Mutations in an antibody Fv modelled against a Fusobacterium DUF4296 domain-containing protein

Target sequence: MKKISLIFILIFSISFSYHECKGTLKEDMEYLTLNLEVAQFFKREGINDCNIKYLKKSMESYKISQDILDHIENWHKNQLLINESYSELSLIQDNINESIENIENILNRFKKIDI

Starting Fv: VH: DVQLQESGPSLVKPSQTLSLTCSVTGDSISTLGWSWIRKFPGNRLEYMGYVWLKISTFYNPSLKSRISITRDTSKNQYYLDLNSVTTEDTATYYCANFFLSYWGQGTLVTVSA VL: DIVLTQSPATLSVTPGNSVSLSCRASQSVEDFLHWYQQKSHESPRLLIKFADILSSGIPSRFSGSGSGTDFTLSINSVETEDFGMYFCQQAYTSLFTFGGGTKLEIK

The site is largely helical. Initially, the heavy chain covers target T33, L36, E37, E88 and I92, and the light chain covers target V38, F41, F42 and Y54. Numbering is sequential along each chain, and residues without a heavy-chain or light-chain label belong to the target. All structures and binding outcomes here are computed, not measured. Each variant is compared with the parent sequence, the best design up to that point.

Light-chain E30I and S94D are flagged for a large loss in predicted affinity. Both original residues only graze the target, and the variant has no reliable pose. Light-chain position 94 lies near E30, so the added carboxylate may be repelled.

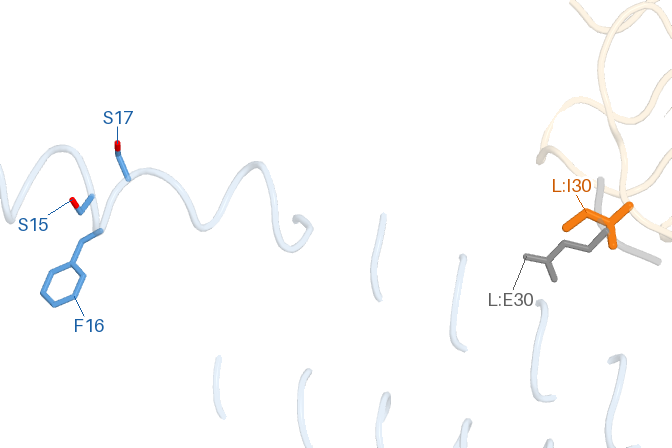
Light-chain E30I near target S15, F16 and S17, with the old side chain gray, the new one orange and target residues blue. Here and below, any dashes link polar atoms that lie close in one sampled model; the text goes by what most predictions agree on, which may be fewer bonds.

With light-chain D31N and F96W in place, the binder is predicted to fall far below the parent sequence. The first removes the charge that pairs with K57, and the second enlarges a ring resting on L34. No dependable complex emerges to separate their effects.

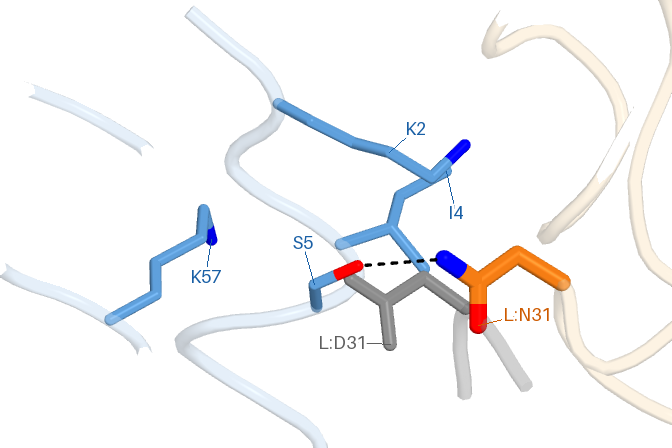
Light-chain D31N with target K2, I4, S5 and K57.

Calculations indicate that heavy-chain K54S and S101D favor complex formation. The serine keeps the backbone hydrogen bond to E88 and adds another. The aspartate forms a salt bridge with R44, replacing that of heavy-chain D27 as the pose shifts, and heavy-chain Y102 now lies against R44. These polar pairings plausibly outweigh lost packing at E30 and E37. Both mutations are carried forward.

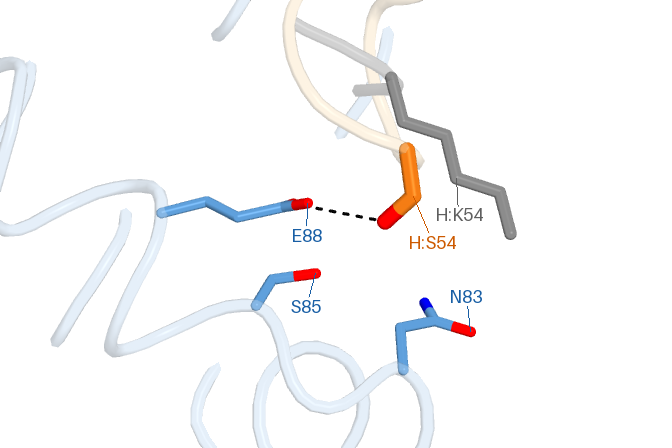
Heavy-chain K54S with target N83, S85 and E88.

Heavy-chain S56F and light-chain F50W register a predicted affinity loss. The new phenylalanine packs against M29. The tryptophan retains V38, F41 and F42 but loses E37, while light-chain I53 leaves F42, suggesting that the larger ring fits this patch less well.

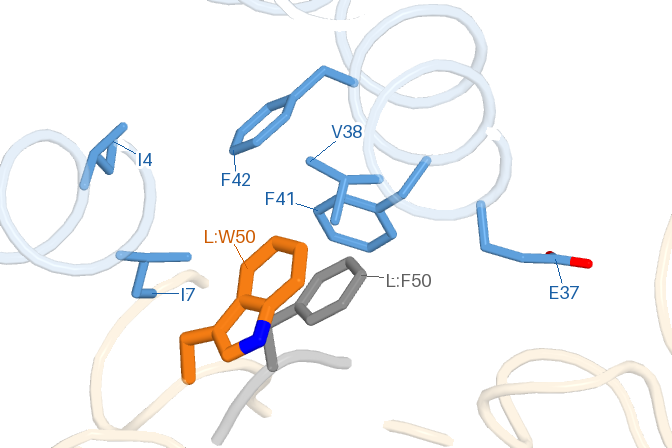
Light-chain F50W with target E37, V38, F41 and F42.

With light-chain D31W, F50N, S55D and Y92E, modelled binding is far weaker and the pose is unresolved. Only light-chain F50 had substantial contacts, and a small polar amide seems a poor substitute against V38, F41 and F42.

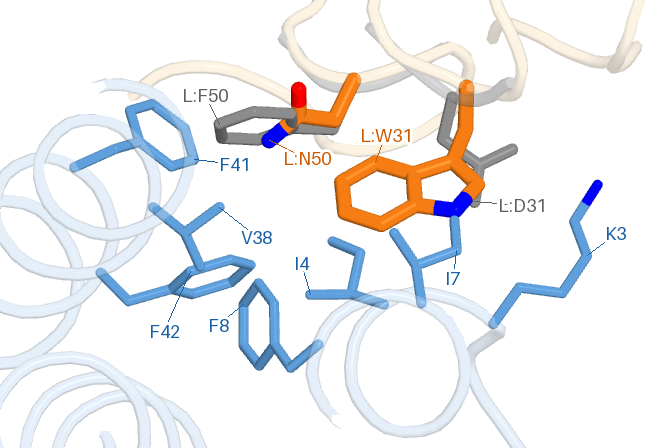
Light-chain F50N and D31W, overlaid on the earlier pose, with target I7, V38, F41 and F42.

Heavy-chain S30Y and F98Y, with light-chain D52F and S56A, disfavor the computed complex. Heavy-chain Y98 still meets T33, heavy-chain Y30 contributes little, and light-chain F52 gains packing on K3 and I4. The alanine touches N48 and keeps the backbone bond to E45, but loses the serine's hydrogen bond to D49, a possible cost.

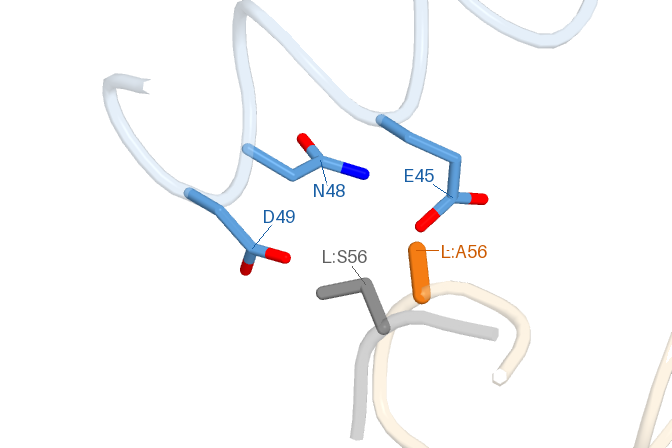
Light-chain S56A with target E45, N48 and D49.

Heavy-chain T31I and S56F bring a large predicted affinity loss. The isoleucine reaches L91 and N95, and the phenylalanine covers M29 and S85, while heavy-chain I55 loses S85. These mostly added contacts do not explain the decline.

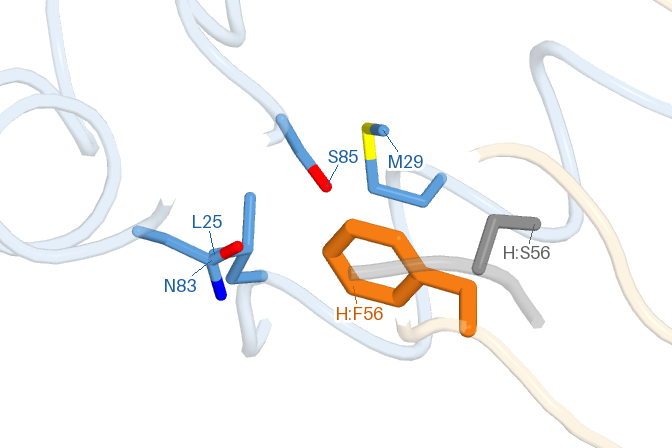
Heavy-chain S56F with target L25, M29, N83 and S85.

With light-chain S55A and F96H, the binder is predicted to outperform the parent sequence. Neither position has substantial target contact before or after, so the effect is probably indirect. Heavy-chain F99 gains packing on Q40, light-chain F32 gains packing on F8, and light-chain S56 adds a hydrogen bond to E45. Both mutations are retained.

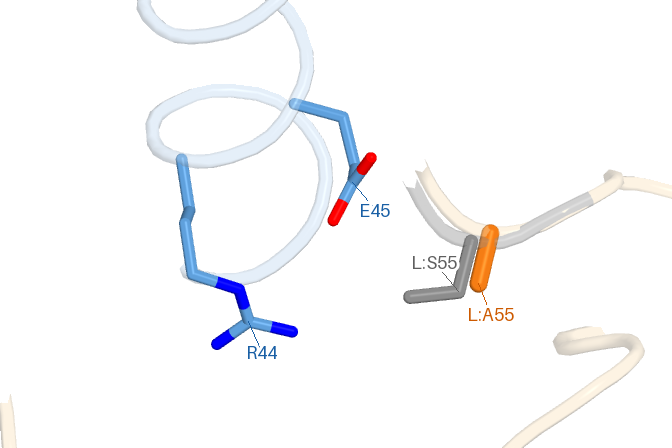
Light-chain S55A with target R44 and E45.

Calculations indicate that heavy-chain F98L and light-chain F50T strongly disfavor complex formation, leaving no credible pose. Two rings disappear together, one from T33 and one from E37, V38, F41 and F42. The smaller replacements probably cannot cover the same surface.

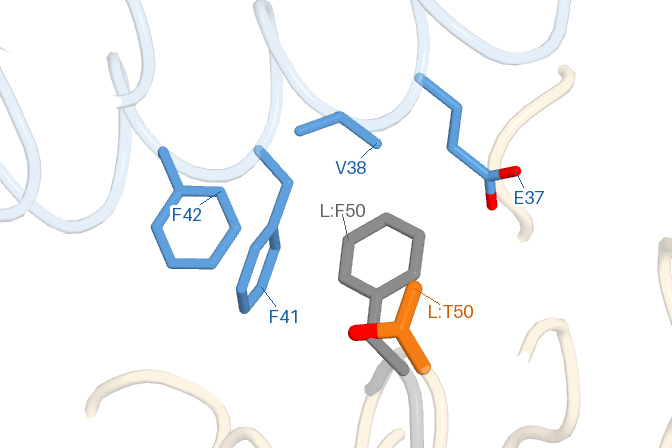
Light-chain F50T, overlaid on the earlier pose, with target E37, V38, F41 and F42.

Heavy-chain W52L and F99L are flagged for lower predicted affinity. Heavy-chain position 52 trades M29 and I92 for E30 and T33, while position 99 trades L36 and Q40 for L34 and a backbone bond to E37. The shifted pose breaks the salt bridge between heavy-chain D101 and R44, which may offset the new bonds.

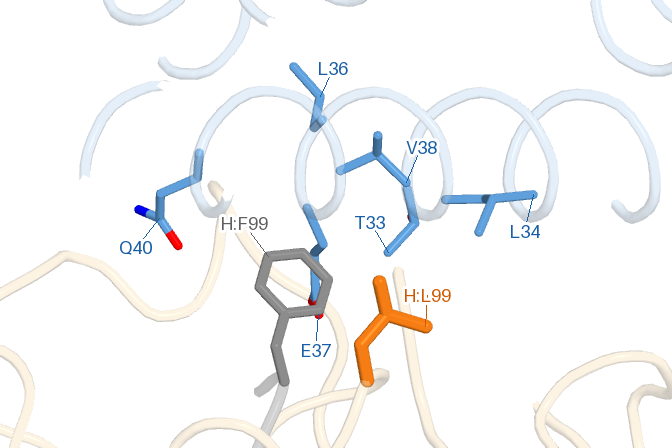
Heavy-chain F99L with target L34, L36, E37 and Q40.

With heavy-chain L32H, G33A, T57I and F99L, the binder surpasses the parent sequence in predicted binding. The histidine hydrogen-bonds to E37 and Q40, polar partners that a leucine side chain cannot satisfy. The alanine and isoleucine make backbone bonds to E37 and K26, respectively, and the new leucine packs against E37 and F41. As the pose shifts, heavy-chain Y50 and S56 engage T33. Heavy-chain F99L also appears in the preceding variant, so its effect may depend on its neighbors. All four mutations are carried forward.

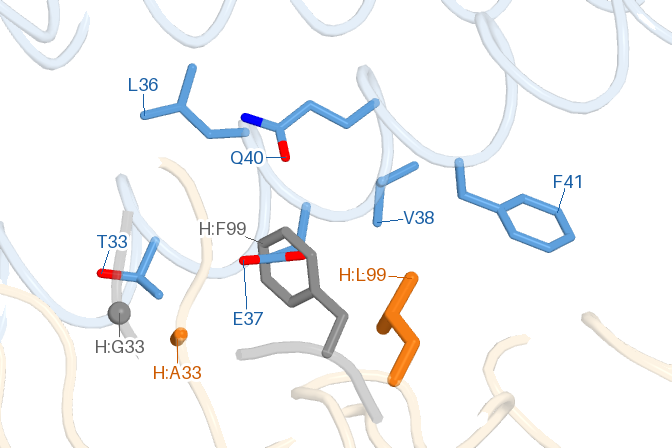
Heavy-chain F99L and G33A with target T33, E37, Q40 and F41.

Heavy-chain Y102R, with light-chain D31E, F50A and Y92N, disfavors the modelled complex. The arginine replaces hydrogen bonding and packing at R44 with a like charge, and the alanine vacates V38, F41 and F42. Either could contribute, whereas the other two positions had little contact to lose.

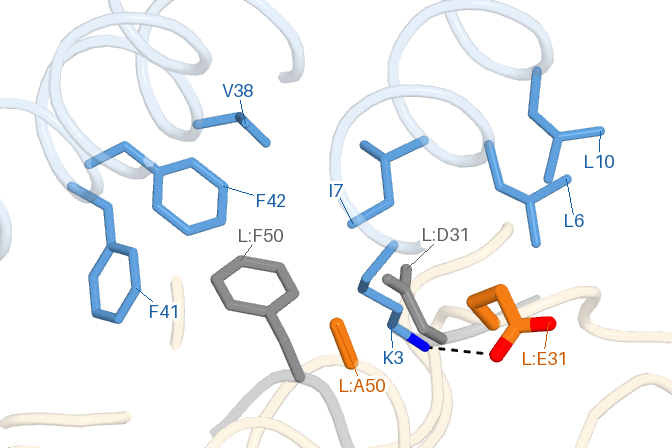
Light-chain F50A and D31E with target I7, V38, F41 and F42.

Heavy-chain T31N and light-chain L95N leave predicted affinity about the same. The first position grazes E37 and Q40 with either residue, and the second has no lasting contact. The parent sequence is unchanged.

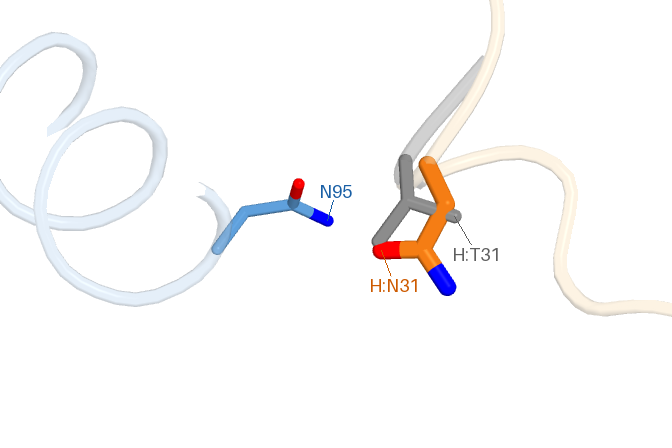
Heavy-chain T31N near target N95.

With heavy-chain L53M, S56K and F98S and light-chain F50M, the binder is predicted to underperform severely and has no reliable pose. The original residues pack against E88 and I92, hydrogen-bond to T33, and cover the stretch from T33 to F42. Disturbing so many contacts obscures any single cause.

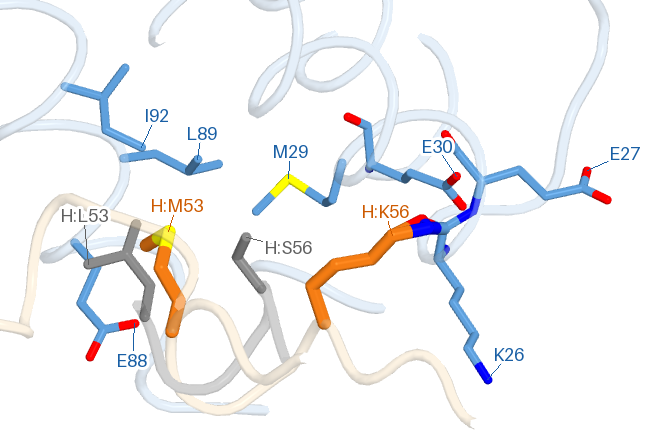
Heavy-chain L53M and S56K with target M29, E30, E88 and I92.

Calculations indicate that heavy-chain A33H and light-chain S94H strongly disfavor binding. The former loses its backbone bond to E37, and the latter exchanges a hydrogen bond to E30 for packing. The pose moves, and heavy-chain H32 and S56 lose their bonds to E37 and T33, suggesting too little room for the added bulk.

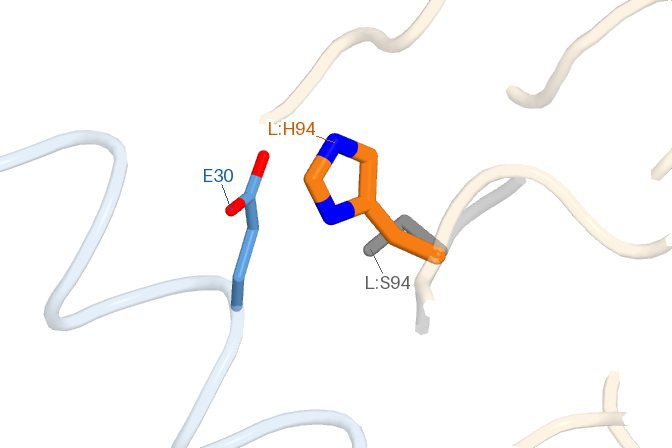
Light-chain S94H with target E30.

Heavy-chain S54G, S56Y, F98Q and Y102R are flagged for a large predicted loss. Glycine gives up both bonds to E88, glutamine surrenders the ring's packing on T33, L34 and E37, and arginine again faces R44. The tyrosine leaves T33 for K26, M29 and E30, which apparently cannot compensate in a shifted pose that also loses hydrogen bonds to E37.

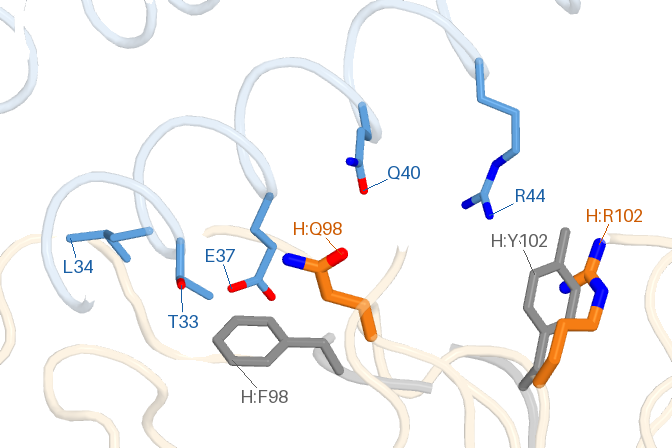
Heavy-chain F98Q and Y102R with target T33, L34, E37, Q40 and R44.

With heavy-chain A33K, I55Y, S56L and F98Y, predicted binding falls far below that of the parent sequence, and no pose is trustworthy. Every mutation enlarges a residue already touching the target, around M29, T33, E37 or S85, so crowding is a plausible cause.

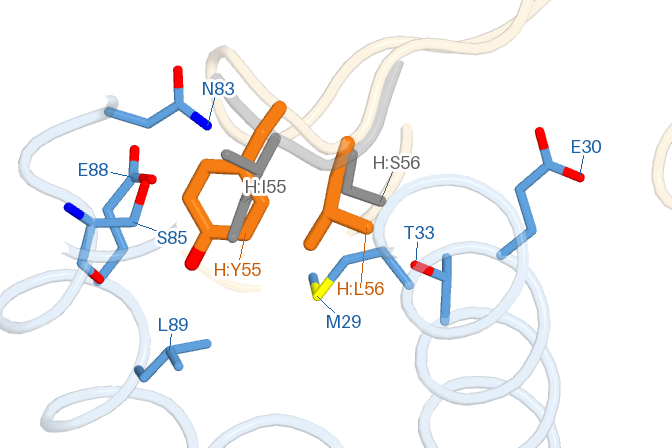
Heavy-chain I55Y and S56L, overlaid on the earlier pose, with target M29, T33 and S85.

Light-chain F50G and I53V disfavor the computed complex. Both smaller residues lose contact, uncovering V38, F41, F42 and Y54, and the pose shifts enough to break the hydrogen bond from heavy-chain Y102 to R44. Nonpolar coverage here may help hold the whole Fv in position.

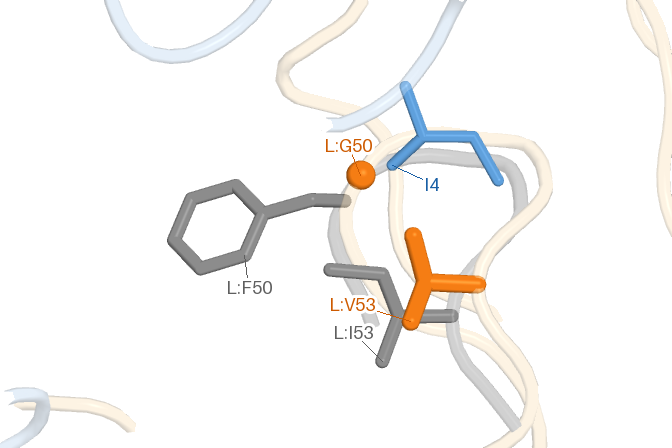
Light-chain I53V and F50G near target I4, with the old binder overlaid on the new pose.

The best design carries heavy-chain L32H, G33A, K54S, T57I, F99L and S101D and light-chain S55A and F96H. It has a confidently modelled interface and is predicted to bind far better than the starting Fv.

Final Fv: VH: DVQLQESGPSLVKPSQTLSLTCSVTGDSISTHAWSWIRKFPGNRLEYMGYVWLSISIFYNPSLKSRISITRDTSKNQYYLDLNSVTTEDTATYYCANFLLDYWGQGTLVTVSA VL: DIVLTQSPATLSVTPGNSVSLSCRASQSVEDFLHWYQQKSHESPRLLIKFADILASGIPSRFSGSGSGTDFTLSINSVETEDFGMYFCQQAYTSLHTFGGGTKLEIK

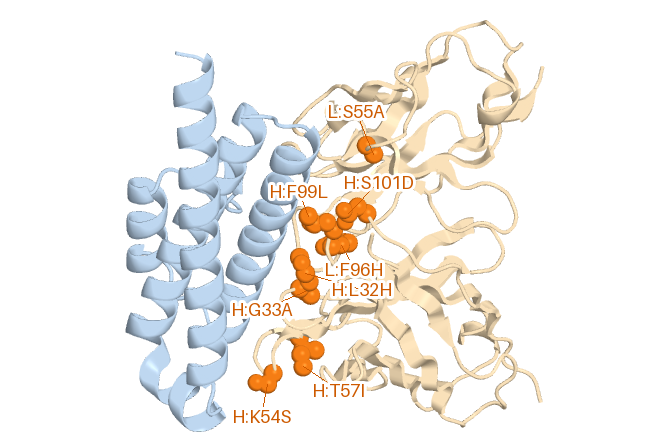
The final complex, with the target pale blue, the binder pale orange and mutated side chains as orange spheres.

The predictions favor nonpolar cover ringed by matched polar groups, although no mutation is tested alone. Light-chain F50 and I53 suit V38, F41, F42 and Y54. Heavy-chain F98 supplies a ring against T33, L34 and E37, and heavy-chain W52, L53 and I55 cover L36, I92 and M29. Heavy-chain H32 and the backbone of heavy-chain A33 hydrogen-bond to E37, while an aspartate and a tyrosine at heavy-chain 101 and 102 complement R44. Small hydroxyl side chains at heavy-chain 54 and 56 and light-chain 94 suit E88, T33 and E30, respectively. The predictions argue against replacing light-chain F50 or heavy-chain F98, adding bulk at heavy-chain 33 or 56, and placing a positive charge beside R44.